# Fitting a nanobody to a RelE/ParE family toxin

A protein surface that mixes oily side chains with charged ones sets a binder two tasks: it must cover the nonpolar groups closely, and it must give any polar group it buries a partner to replace the lost water. Here that surface belongs to a type II toxin-antitoxin system RelE/ParE family toxin from Robertmurraya, and the binder is a 115-residue nanobody.

Target sequence, possibly one domain of the protein: MEKILKQTEKKNKHLYSELIKKRQEIVNDPLIGTKLKGDLKEFRSLDFKFKGHELRICYAYYQEDNHVVFLYAGTRENFYDEVKRYVNR

Starting nanobody: EVQLVESGGGLVQAGESLRLSCAASGSILGILYWGWYRQPPGKQREGVAAIFIDGSTKYAESVKGRFAISKANAKNTVYLQMNSLRPEDTAVYYCKVALLGAKYWGQGTQVTVSS

Computed backbone of the complex, before any changes:
């Protein structure tokens, strides 16, 4: 997640600002995202539009710790595989 | 199936340091977090430290500033650096790993701190 943010900040400051805003929304209300299905059911995603494209932020909410961990942000294409790649890295 | 093996426990004097290690073996698919827990003599198991997939950490208040959790992802290993040890830190220390859909516990390693 942090690597994606650093690259986005350099390449597209407007997208970066939107990603930061969405991260804050999730921190303020970690249940706002929808639980993923299948073997990723412990994770949530928040969907949003940016300049006509559908984007997703994937995160984990550790409720006992009240702690949010951001995993991935990107388009819906290959989203499941990208999340699994990040978790397995 | 995952097996966790703790090491690095032992007998030390108050004020000294120990470093615990916990290595995972077997099939590892997606480590979500590592935790260290301890069970003092005659007491319930309590949380000590956790490190999450993004590298963020949390500590029990009683160990903040003295203990440090870290991980070596390439080795499937988590560490607990324990500094300025006190007699009340005496316990069996357990590691825990959370994977997608499963959690595993180690067998424990004894840490004894004498005054």
């Amino acid at each position: 997640m942090e690597k994606i943010l650093k690259q986005t900040e350099k390449k597209n400051k407007h997208l970066y600002s939107e990603l930061i805003k969405k991260r804050q929304e999730i921190v303020n209300d970690p249940l706002i995202g929808t639980k993923l299905k299948g073997d990723l059911k412990e994770f949530r995603s928040l969907d949003f539009k940016f300049k006509g494209h559908e984007l997703r932020i994937c995160y984990a909410y550790y409720q006992e710790d009240n702690h949010v961990v951001f995993l991935y942000a990107g388009t819906r294409e290959n989203f499941y595989d990208e999340v699994k790649r990040y978790v397995n890295r | 199936e995952v097996q966790l093996v703790e090491s690095g426990g032992g007998l030390v004097q108050a004020g000294e340091s120990l470093r615990l290690s916990c290595a995972a073996s077997g099939s590892i698919l997606g480590i979500l977090y590592w935790g260290w827990y301890r069970q003092p003599p005659g007491k319930q198991r309590e949380g000590v430290a956790a490190i999450f997939i993004d590298g963020s950490t949390k500590y029990a208040e009683s160990v903040k500033g003295r203990f440090a959790i870290s991980k070596a992802n390439a080795k499937n290993t988590v560490y607990l650096q324990m500094n300025s040890l006190r007699p009340e830190d005496t316990a069996v220390y357990y590691c825990k790993v959370a994977l997608l859909g499963a959690k595993y516990w180690g067998q424990g390693t004894q840490v004894t701190v004498s005054s």

All structures and effects described here are computed, and none has been confirmed by experiment. Numbering runs sequentially along each chain rather than following an antibody scheme, and edits always refer to the nanobody. Each variant is built on and compared with the template, the best design so far. The starting design has no reliably modelled binding position.

## 1. D54T

D54T is expected to hurt binding. It replaces a negative charge in CDR2 with a neutral, branched side chain bearing a hydroxyl. Neither design is placed reliably on the toxin, so no particular contact can account for the loss.

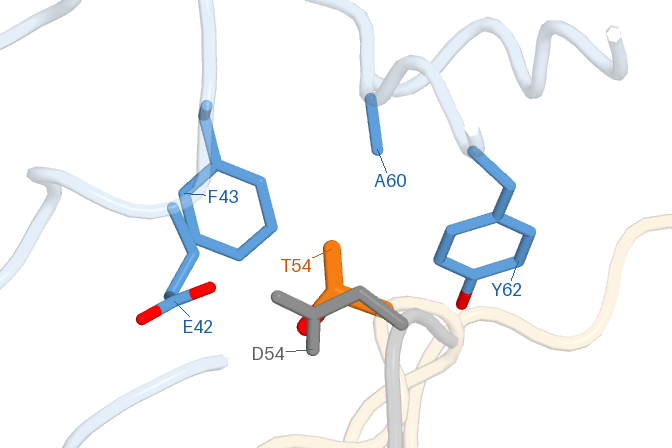
D54T near toxin Glu42, Phe43, Ala60 and Tyr62, with the old binder laid onto the new pose, the old side chain gray, the new one orange and toxin residues blue. Here and below, any dashes link polar atoms that lie close in one sampled model; some don't hold up in repeat predictions, and the text doesn't count them.

## 2. I31E + L32S + K58G

I31E + L32S + K58G gives a poorer predicted binder. Two neighbouring hydrophobic residues in CDR1 become polar, and CDR2 loses a lysine side chain. Less nonpolar surface is available for burial, but the docking remains uncertain and no single edit can be blamed.

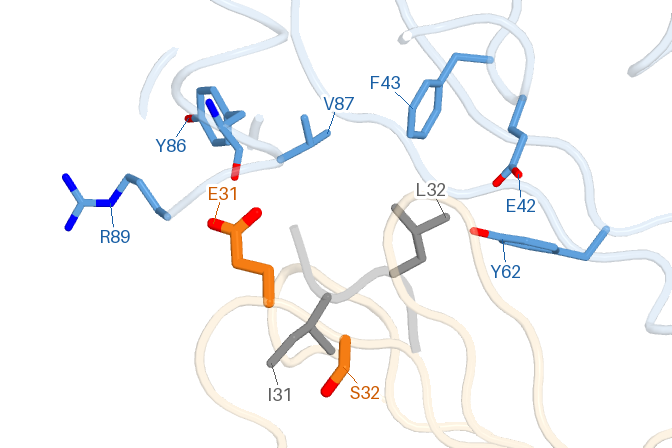
L32S and I31E, shown with toxin Glu42, Phe43, Tyr62, Tyr86, Val87 and Arg89.

## 3. G30N + L32E + L100P

With G30N + L32E + L100P, predicted affinity is lower. CDR1 gains an amide and an acid, while proline restricts the CDR3 backbone. Giving up two leucines may be costly, although there is no trustworthy complex against which to check this.

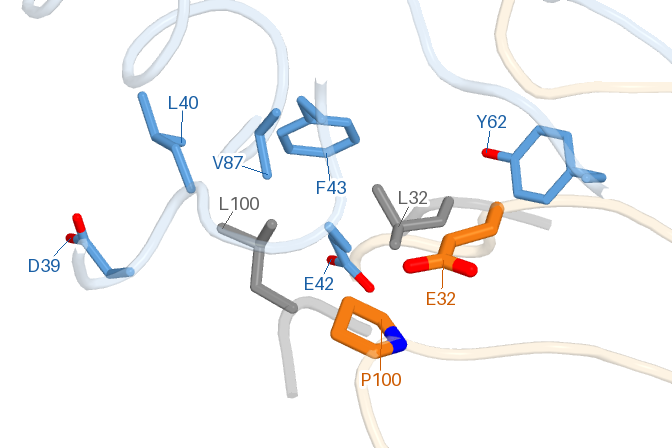
L32E and L100P, shown with toxin Asp39, Leu40, Glu42, Phe43, Tyr62 and Val87.

## 4. Y33R + D54I

The pair Y33R + D54I is predicted to be harmful. Arginine displaces an aromatic ring in CDR1 and isoleucine displaces the CDR2 acid, making the binder more positive. How it meets the toxin is still unresolved.

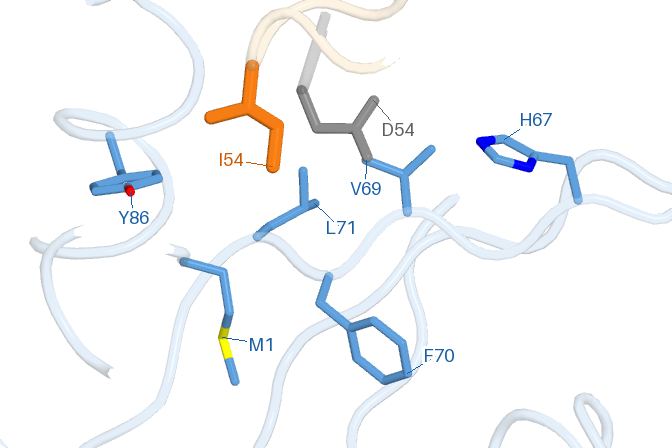
D54I, shown with toxin Met1, His67, Val69, Phe70, Leu71 and Tyr86.

## 5. G30N + F52K + D54V

Predicted affinity also falls with G30N + F52K + D54V. Besides adding an amide to CDR1, this variant trades a CDR2 ring for a flexible cation and removes the nearby acid. No dependable interface emerges to explain the result.

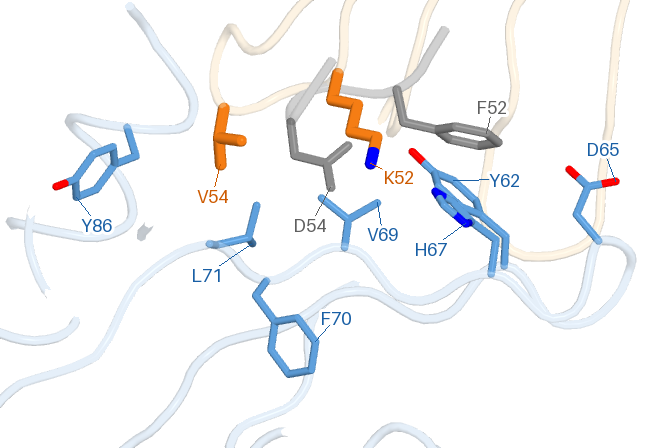
F52K and D54V, shown with toxin residues including Tyr62, Asp65, His67 and Val69.

## 6. G30N + D54T

G30N + D54T is a poorer predicted binder, again with uncertain placement. D54T is unfavorable by itself, so the result says only that asparagine at CDR1 position 30 does not rescue it.

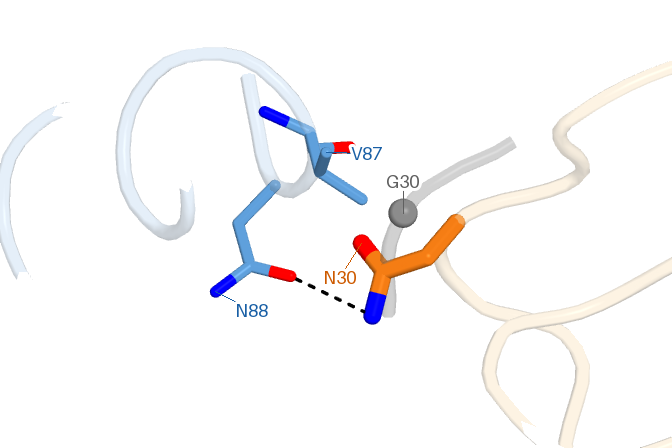
G30N beside toxin Val87 and Asn88.

## 7. I31E

On its own, I31E is expected to hurt. A hydrophobic loop residue can support the loop's shape as well as touch a target, and glutamate might disturb either role. Without a settled complex, the cause stays open.

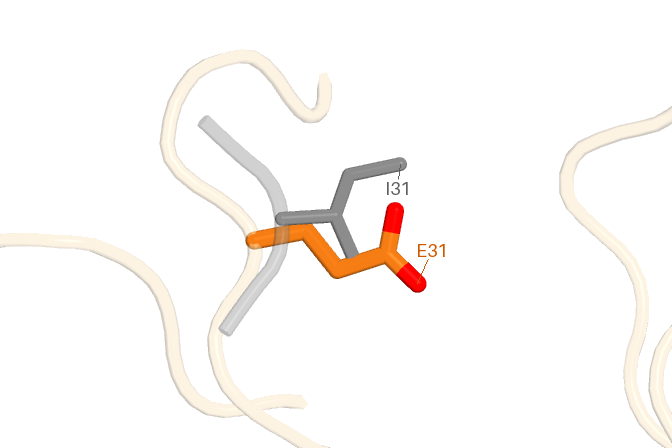
I31E, with no toxin residue close enough to be drawn.

## 8. L32W + K58H

L32W + K58H is predicted to be harmless, scarcely differing from the template. CDR1 position 32 stays hydrophobic but grows, and CDR2 position 58 becomes shorter and largely neutral. The binding position remains undefined, and the edits are not kept.

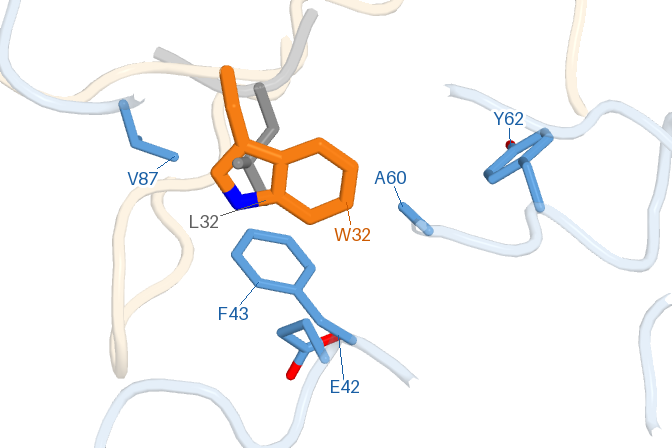
L32W, shown with toxin Glu42, Phe43, Ala60, Tyr62 and Val87.

## 9. F52K + D54E + G101L

F52K + D54E + G101L lowers predicted affinity. Glutamate preserves the charge at CDR2 position 54, but the same loop loses its ring and CDR3 loses a flexible glycine. The model is too uncertain to show which matters.

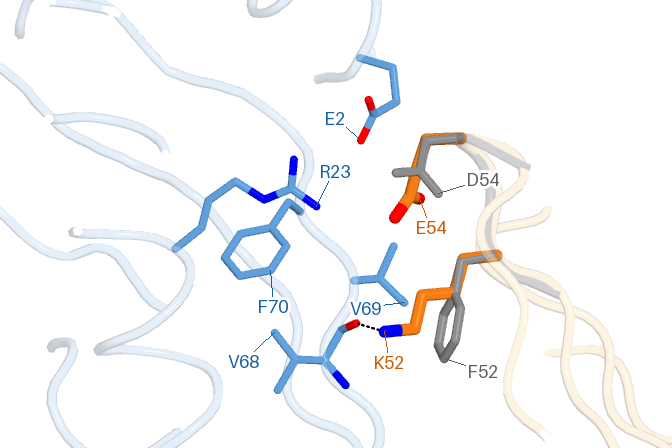
F52K and D54E near toxin Glu2, Arg23, Val68, Val69 and Phe70, with the old binder laid onto the new pose.

## 10. I53F

I53F is predicted to be harmful. Both side chains are hydrophobic, so size or shape may count at this CDR2 position, though no reliable contacts support that inference.

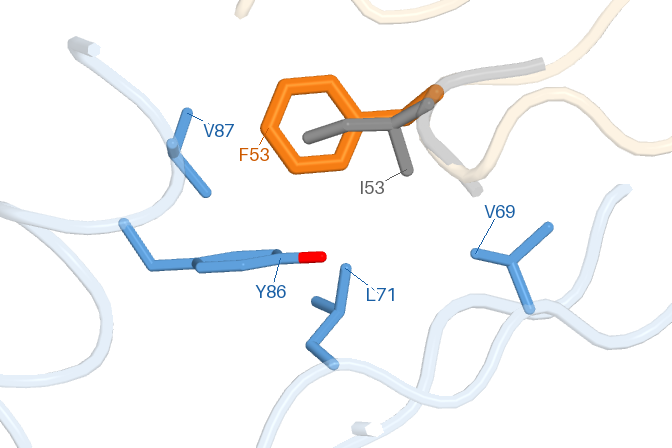
I53F, shown with toxin Val69, Leu71, Tyr86 and Val87.

## 11. G30D + F52Y

The combination G30D + F52Y makes a poorer predicted binder. It adds an acid to CDR1 and a hydroxyl to the CDR2 ring. Both groups would need partners if buried, but their surroundings cannot be established.

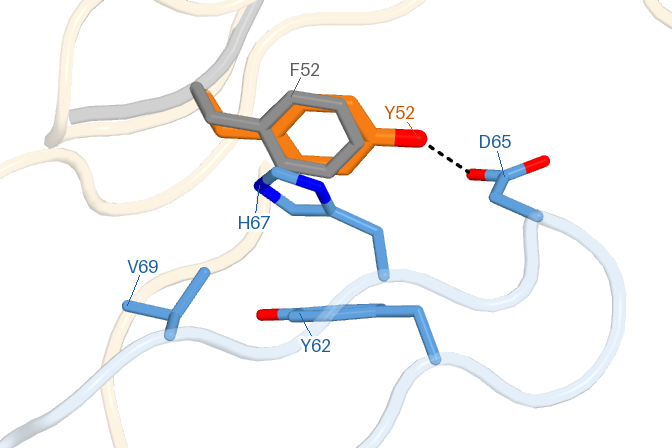
F52Y near toxin Tyr62, Asp65, His67 and Val69, with the old binder laid onto the new pose.

## 12. Y33N

Predicted affinity is lower with Y33N. A small amide replaces a broad ring, suggesting that aromatic surface is useful at this CDR1 position, although the docking is again unreliable. The starting design is still the template.

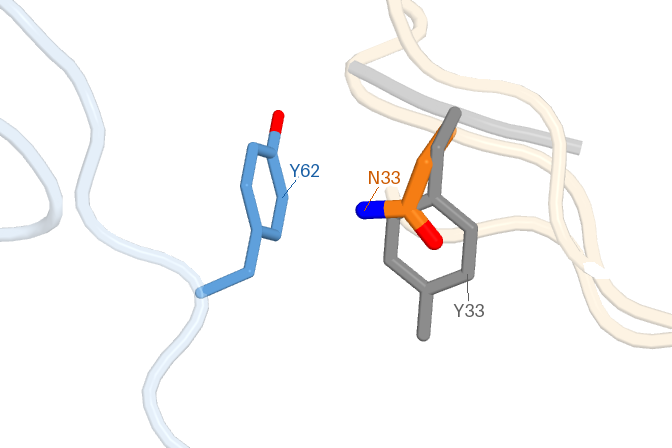
Y33N beside toxin Tyr62.

## 13. S56A

S56A is expected to help, and it becomes the template. Removing this CDR2 hydroxyl yields a credible model of the complex. Ala56 only grazes toxin His67, too little to explain the gain directly, so the edit may act through the loop's conformation.

The rest of the interface can now be read. In CDR1, Leu32 rests against toxin Phe43 and Val87, and Tyr33 against toxin Tyr62. In CDR2, Phe52 lies across toxin Tyr62, Asp65, His67 and Val69, while Asp54 forms a hydrogen bond to toxin His67.

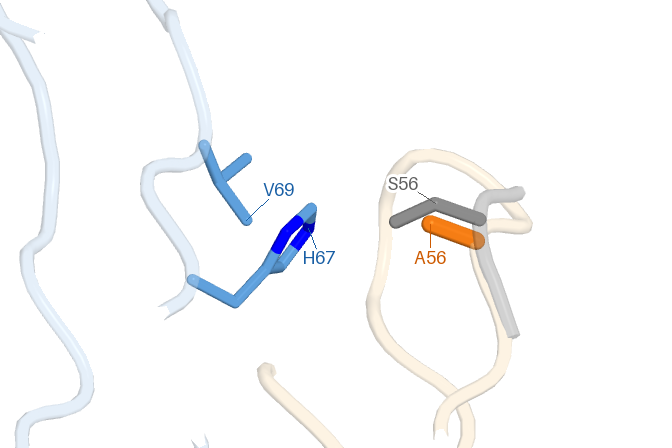
S56A, shown with toxin His67 and Val69.

## 14. L29F + L32M + Y33N

L29F + L32M + Y33N is a much poorer predicted binder. In the template, Leu29 merely brushes toxin Asn88, whereas Leu32 and Tyr33 cover toxin Phe43, Val87 and Tyr62. With all three CDR1 residues changed, the model no longer settles on a binding position. Losing the ring at 33 plausibly contributes, since Y33N is also unfavorable alone, but the other edits may share the cost.

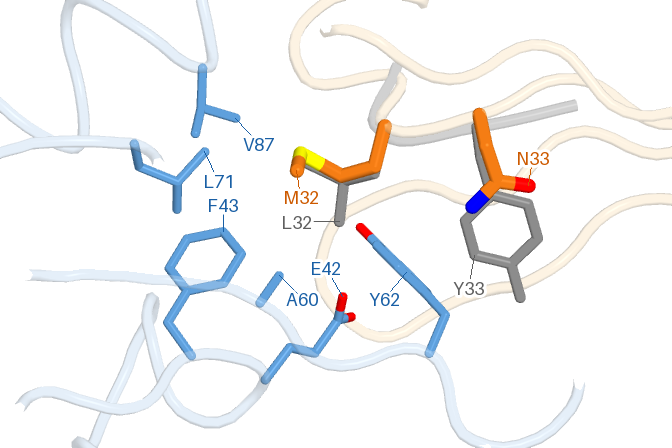
L32M and Y33N, shown with toxin residues including Phe43, Tyr62 and Val87.

## 15. G30A + Y33F + F52H

G30A + Y33F + F52H raises predicted affinity, and all three edits join S56A in the template. The nanobody shifts on the toxin. Gly30 lies only lightly against toxin Val87 and Asn88, whereas Ala30 sits against Val87 and forms a backbone-to-backbone hydrogen bond with it.

Phe33 keeps the contact with toxin Tyr62 and extends to Asp65, His67 and Val69, the surface that Phe52 covers in the previous design. The smaller His52 stays against toxin His67 and Val69 and hydrogen-bonds to the backbone of Val68. The two rings appear to divide the work, one covering surface and the other supplying a polar bond.

Elsewhere, framework Tyr37 gains a hydrogen bond to toxin Asp65, and the binder's Ala50 meets toxin His67. Its Asp54 leaves toxin His67 and Val69 for a salt bridge with Arg23. The gain belongs to the combination, since no edit is isolated.

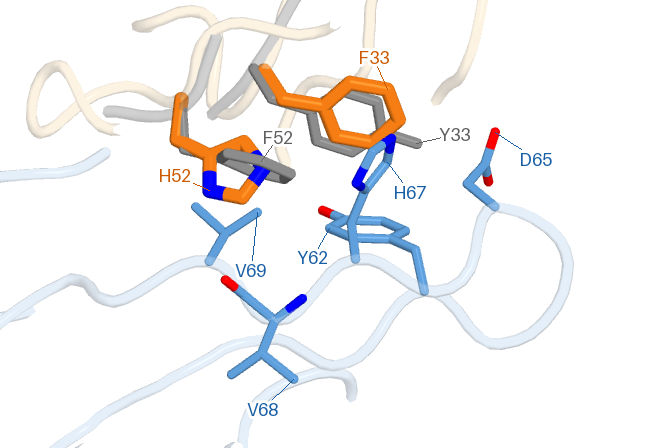
F52H and Y33F near toxin Tyr62, Asp65, His67, Val68 and Val69, with the old binder laid onto the new pose.

## 16. L100H

L100H is expected to hurt. In CDR3, Leu100 nestles against toxin Leu40, Glu42 and Phe43. His100 gives up that packing and makes only a hydrogen bond from its backbone to Glu42.

The nanobody also moves. Its Leu29, Leu32 and His52 pick up toxin Asp39, Glu42 and Tyr62, respectively, but Leu32 loses toxin Phe43 and Val87, and Phe33 loses toxin Asp65. In this arrangement, the new contacts apparently fail to repay the lost hydrophobic burial. The template is unchanged.

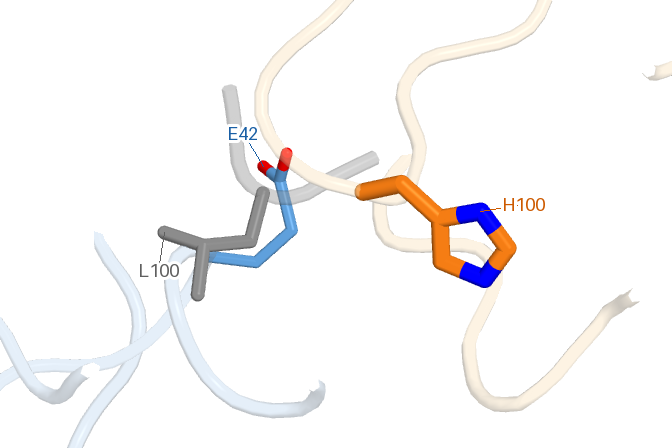
L100H beside toxin Glu42, with the old binder laid onto the new pose.

## 17. L32A + F33W + D54K

With L32A + F33W + D54K, predicted affinity drops sharply, and no reliable complex remains. Alanine is probably too short to cover toxin Phe43 and Val87 as leucine does. Tryptophan enlarges a ring already in close contact, and lysine puts a positive charge where Asp54 pairs with toxin Arg23. Any of these could contribute.

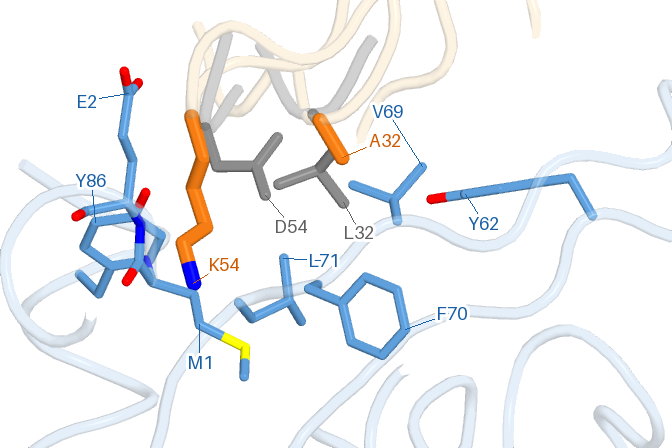
D54K and L32A near toxin residues including Met1, Glu2, Tyr62 and Val69, with the variant laid onto the earlier design's pose.

## 18. L32V + F33W

L32V + F33W is predicted to be very harmful. Trp33 touches the same toxin residues as Phe33, so its larger ring finds no new partner. Val32 contacts toxin Tyr62 and Val69 instead of Phe43 and Val87. The binder's Ala50 loses toxin His67, and its Lys103 exchanges contact with toxin Tyr62 for a salt bridge to Asp65.

That bridge evidently does not compensate. Leaving the Phe43 and Val87 patch is a plausible cost, but either valine's shorter reach or tryptophan's bulk could be responsible.

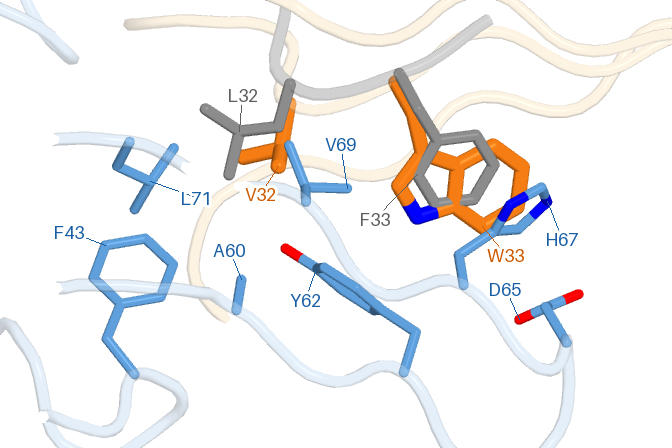
F33W and L32V, shown with toxin residues including Phe43, Tyr62, Asp65, His67 and Val69.

## 19. L29S + L100H

L29S + L100H is a better predicted binder and replaces the template. In CDR1, Leu29 leans on toxin Asn88, whereas the smaller Ser29 only skims Val87, Asn88 and Arg89. The neighbouring Ala30 gains a backbone-to-backbone hydrogen bond with toxin Arg89.

This time His100 retains leucine's contacts with toxin Leu40, Glu42 and Phe43 and also reaches Val87. It hydrogen-bonds to Glu42 and to the backbone of Asp39, using both its flat ring and its polar character.

Because L100H alone is unfavorable on the same template, L29S makes the difference between the two variants. A smaller residue at 29 may let the loops seat so that histidine adds bonds without sacrificing packing. Whether L29S would help alone is untested.

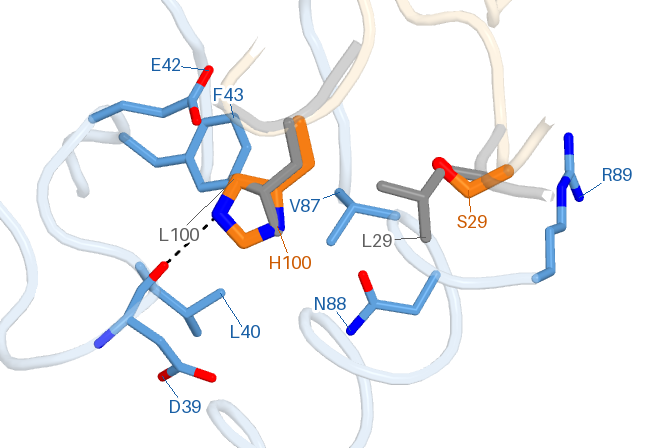
L100H and L29S, shown with toxin Asp39, Leu40, Glu42, Phe43, Val87, Asn88 and Arg89.

## The resulting design

The best design overall carries L29S + G30A + Y33F + F52H + S56A + L100H. It is a far better predicted binder than the start, although its modelled interface is only moderately certain.

Final nanobody: EVQLVESGGGLVQAGESLRLSCAASGSISAILFWGWYRQPPGKQREGVAAIHIDGATKYAESVKGRFAISKANAKNTVYLQMNSLRPEDTAVYYCKVALHGAKYWGQGTQVTVSS

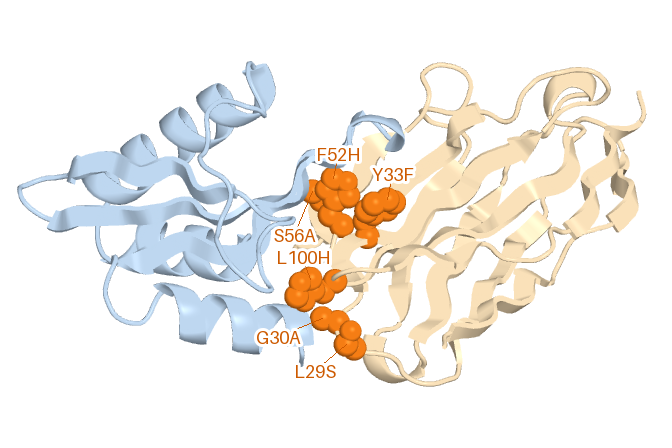
The whole final complex, with the toxin pale blue, the nanobody pale orange and side chains that differ from the start as orange spheres.

## What the toxin wants from a binder

The predictions favor hydrophobic cover on two patches. The binder's Leu32 and Ala30 serve the one formed by toxin Phe43 and Val87. A phenyl ring at binder position 33 spans toxin Tyr62, Asp65, His67 and Val69, beside His52, which in the final model packs against His67 and Val69 and hydrogen-bonds to His67.

Around these patches, the models favor matched polar groups: an acid at binder position 54 for toxin Arg23, and the binder's Tyr37 and Lys96 for toxin Asp65. Histidine at 100 suits the toxin loop from Asp39 to Phe43 when paired with serine at 29. Alanine is preferred to serine at 56.

On their own, D54T, I31E, I53F and Y33N are predicted to hurt the starting design, and L100H is unfavorable while Leu29 remains. Shortening Leu32 while enlarging Phe33 to tryptophan accompanies large predicted losses. Above all, the predictions favor new polar bonds that leave the hydrophobic packing in place.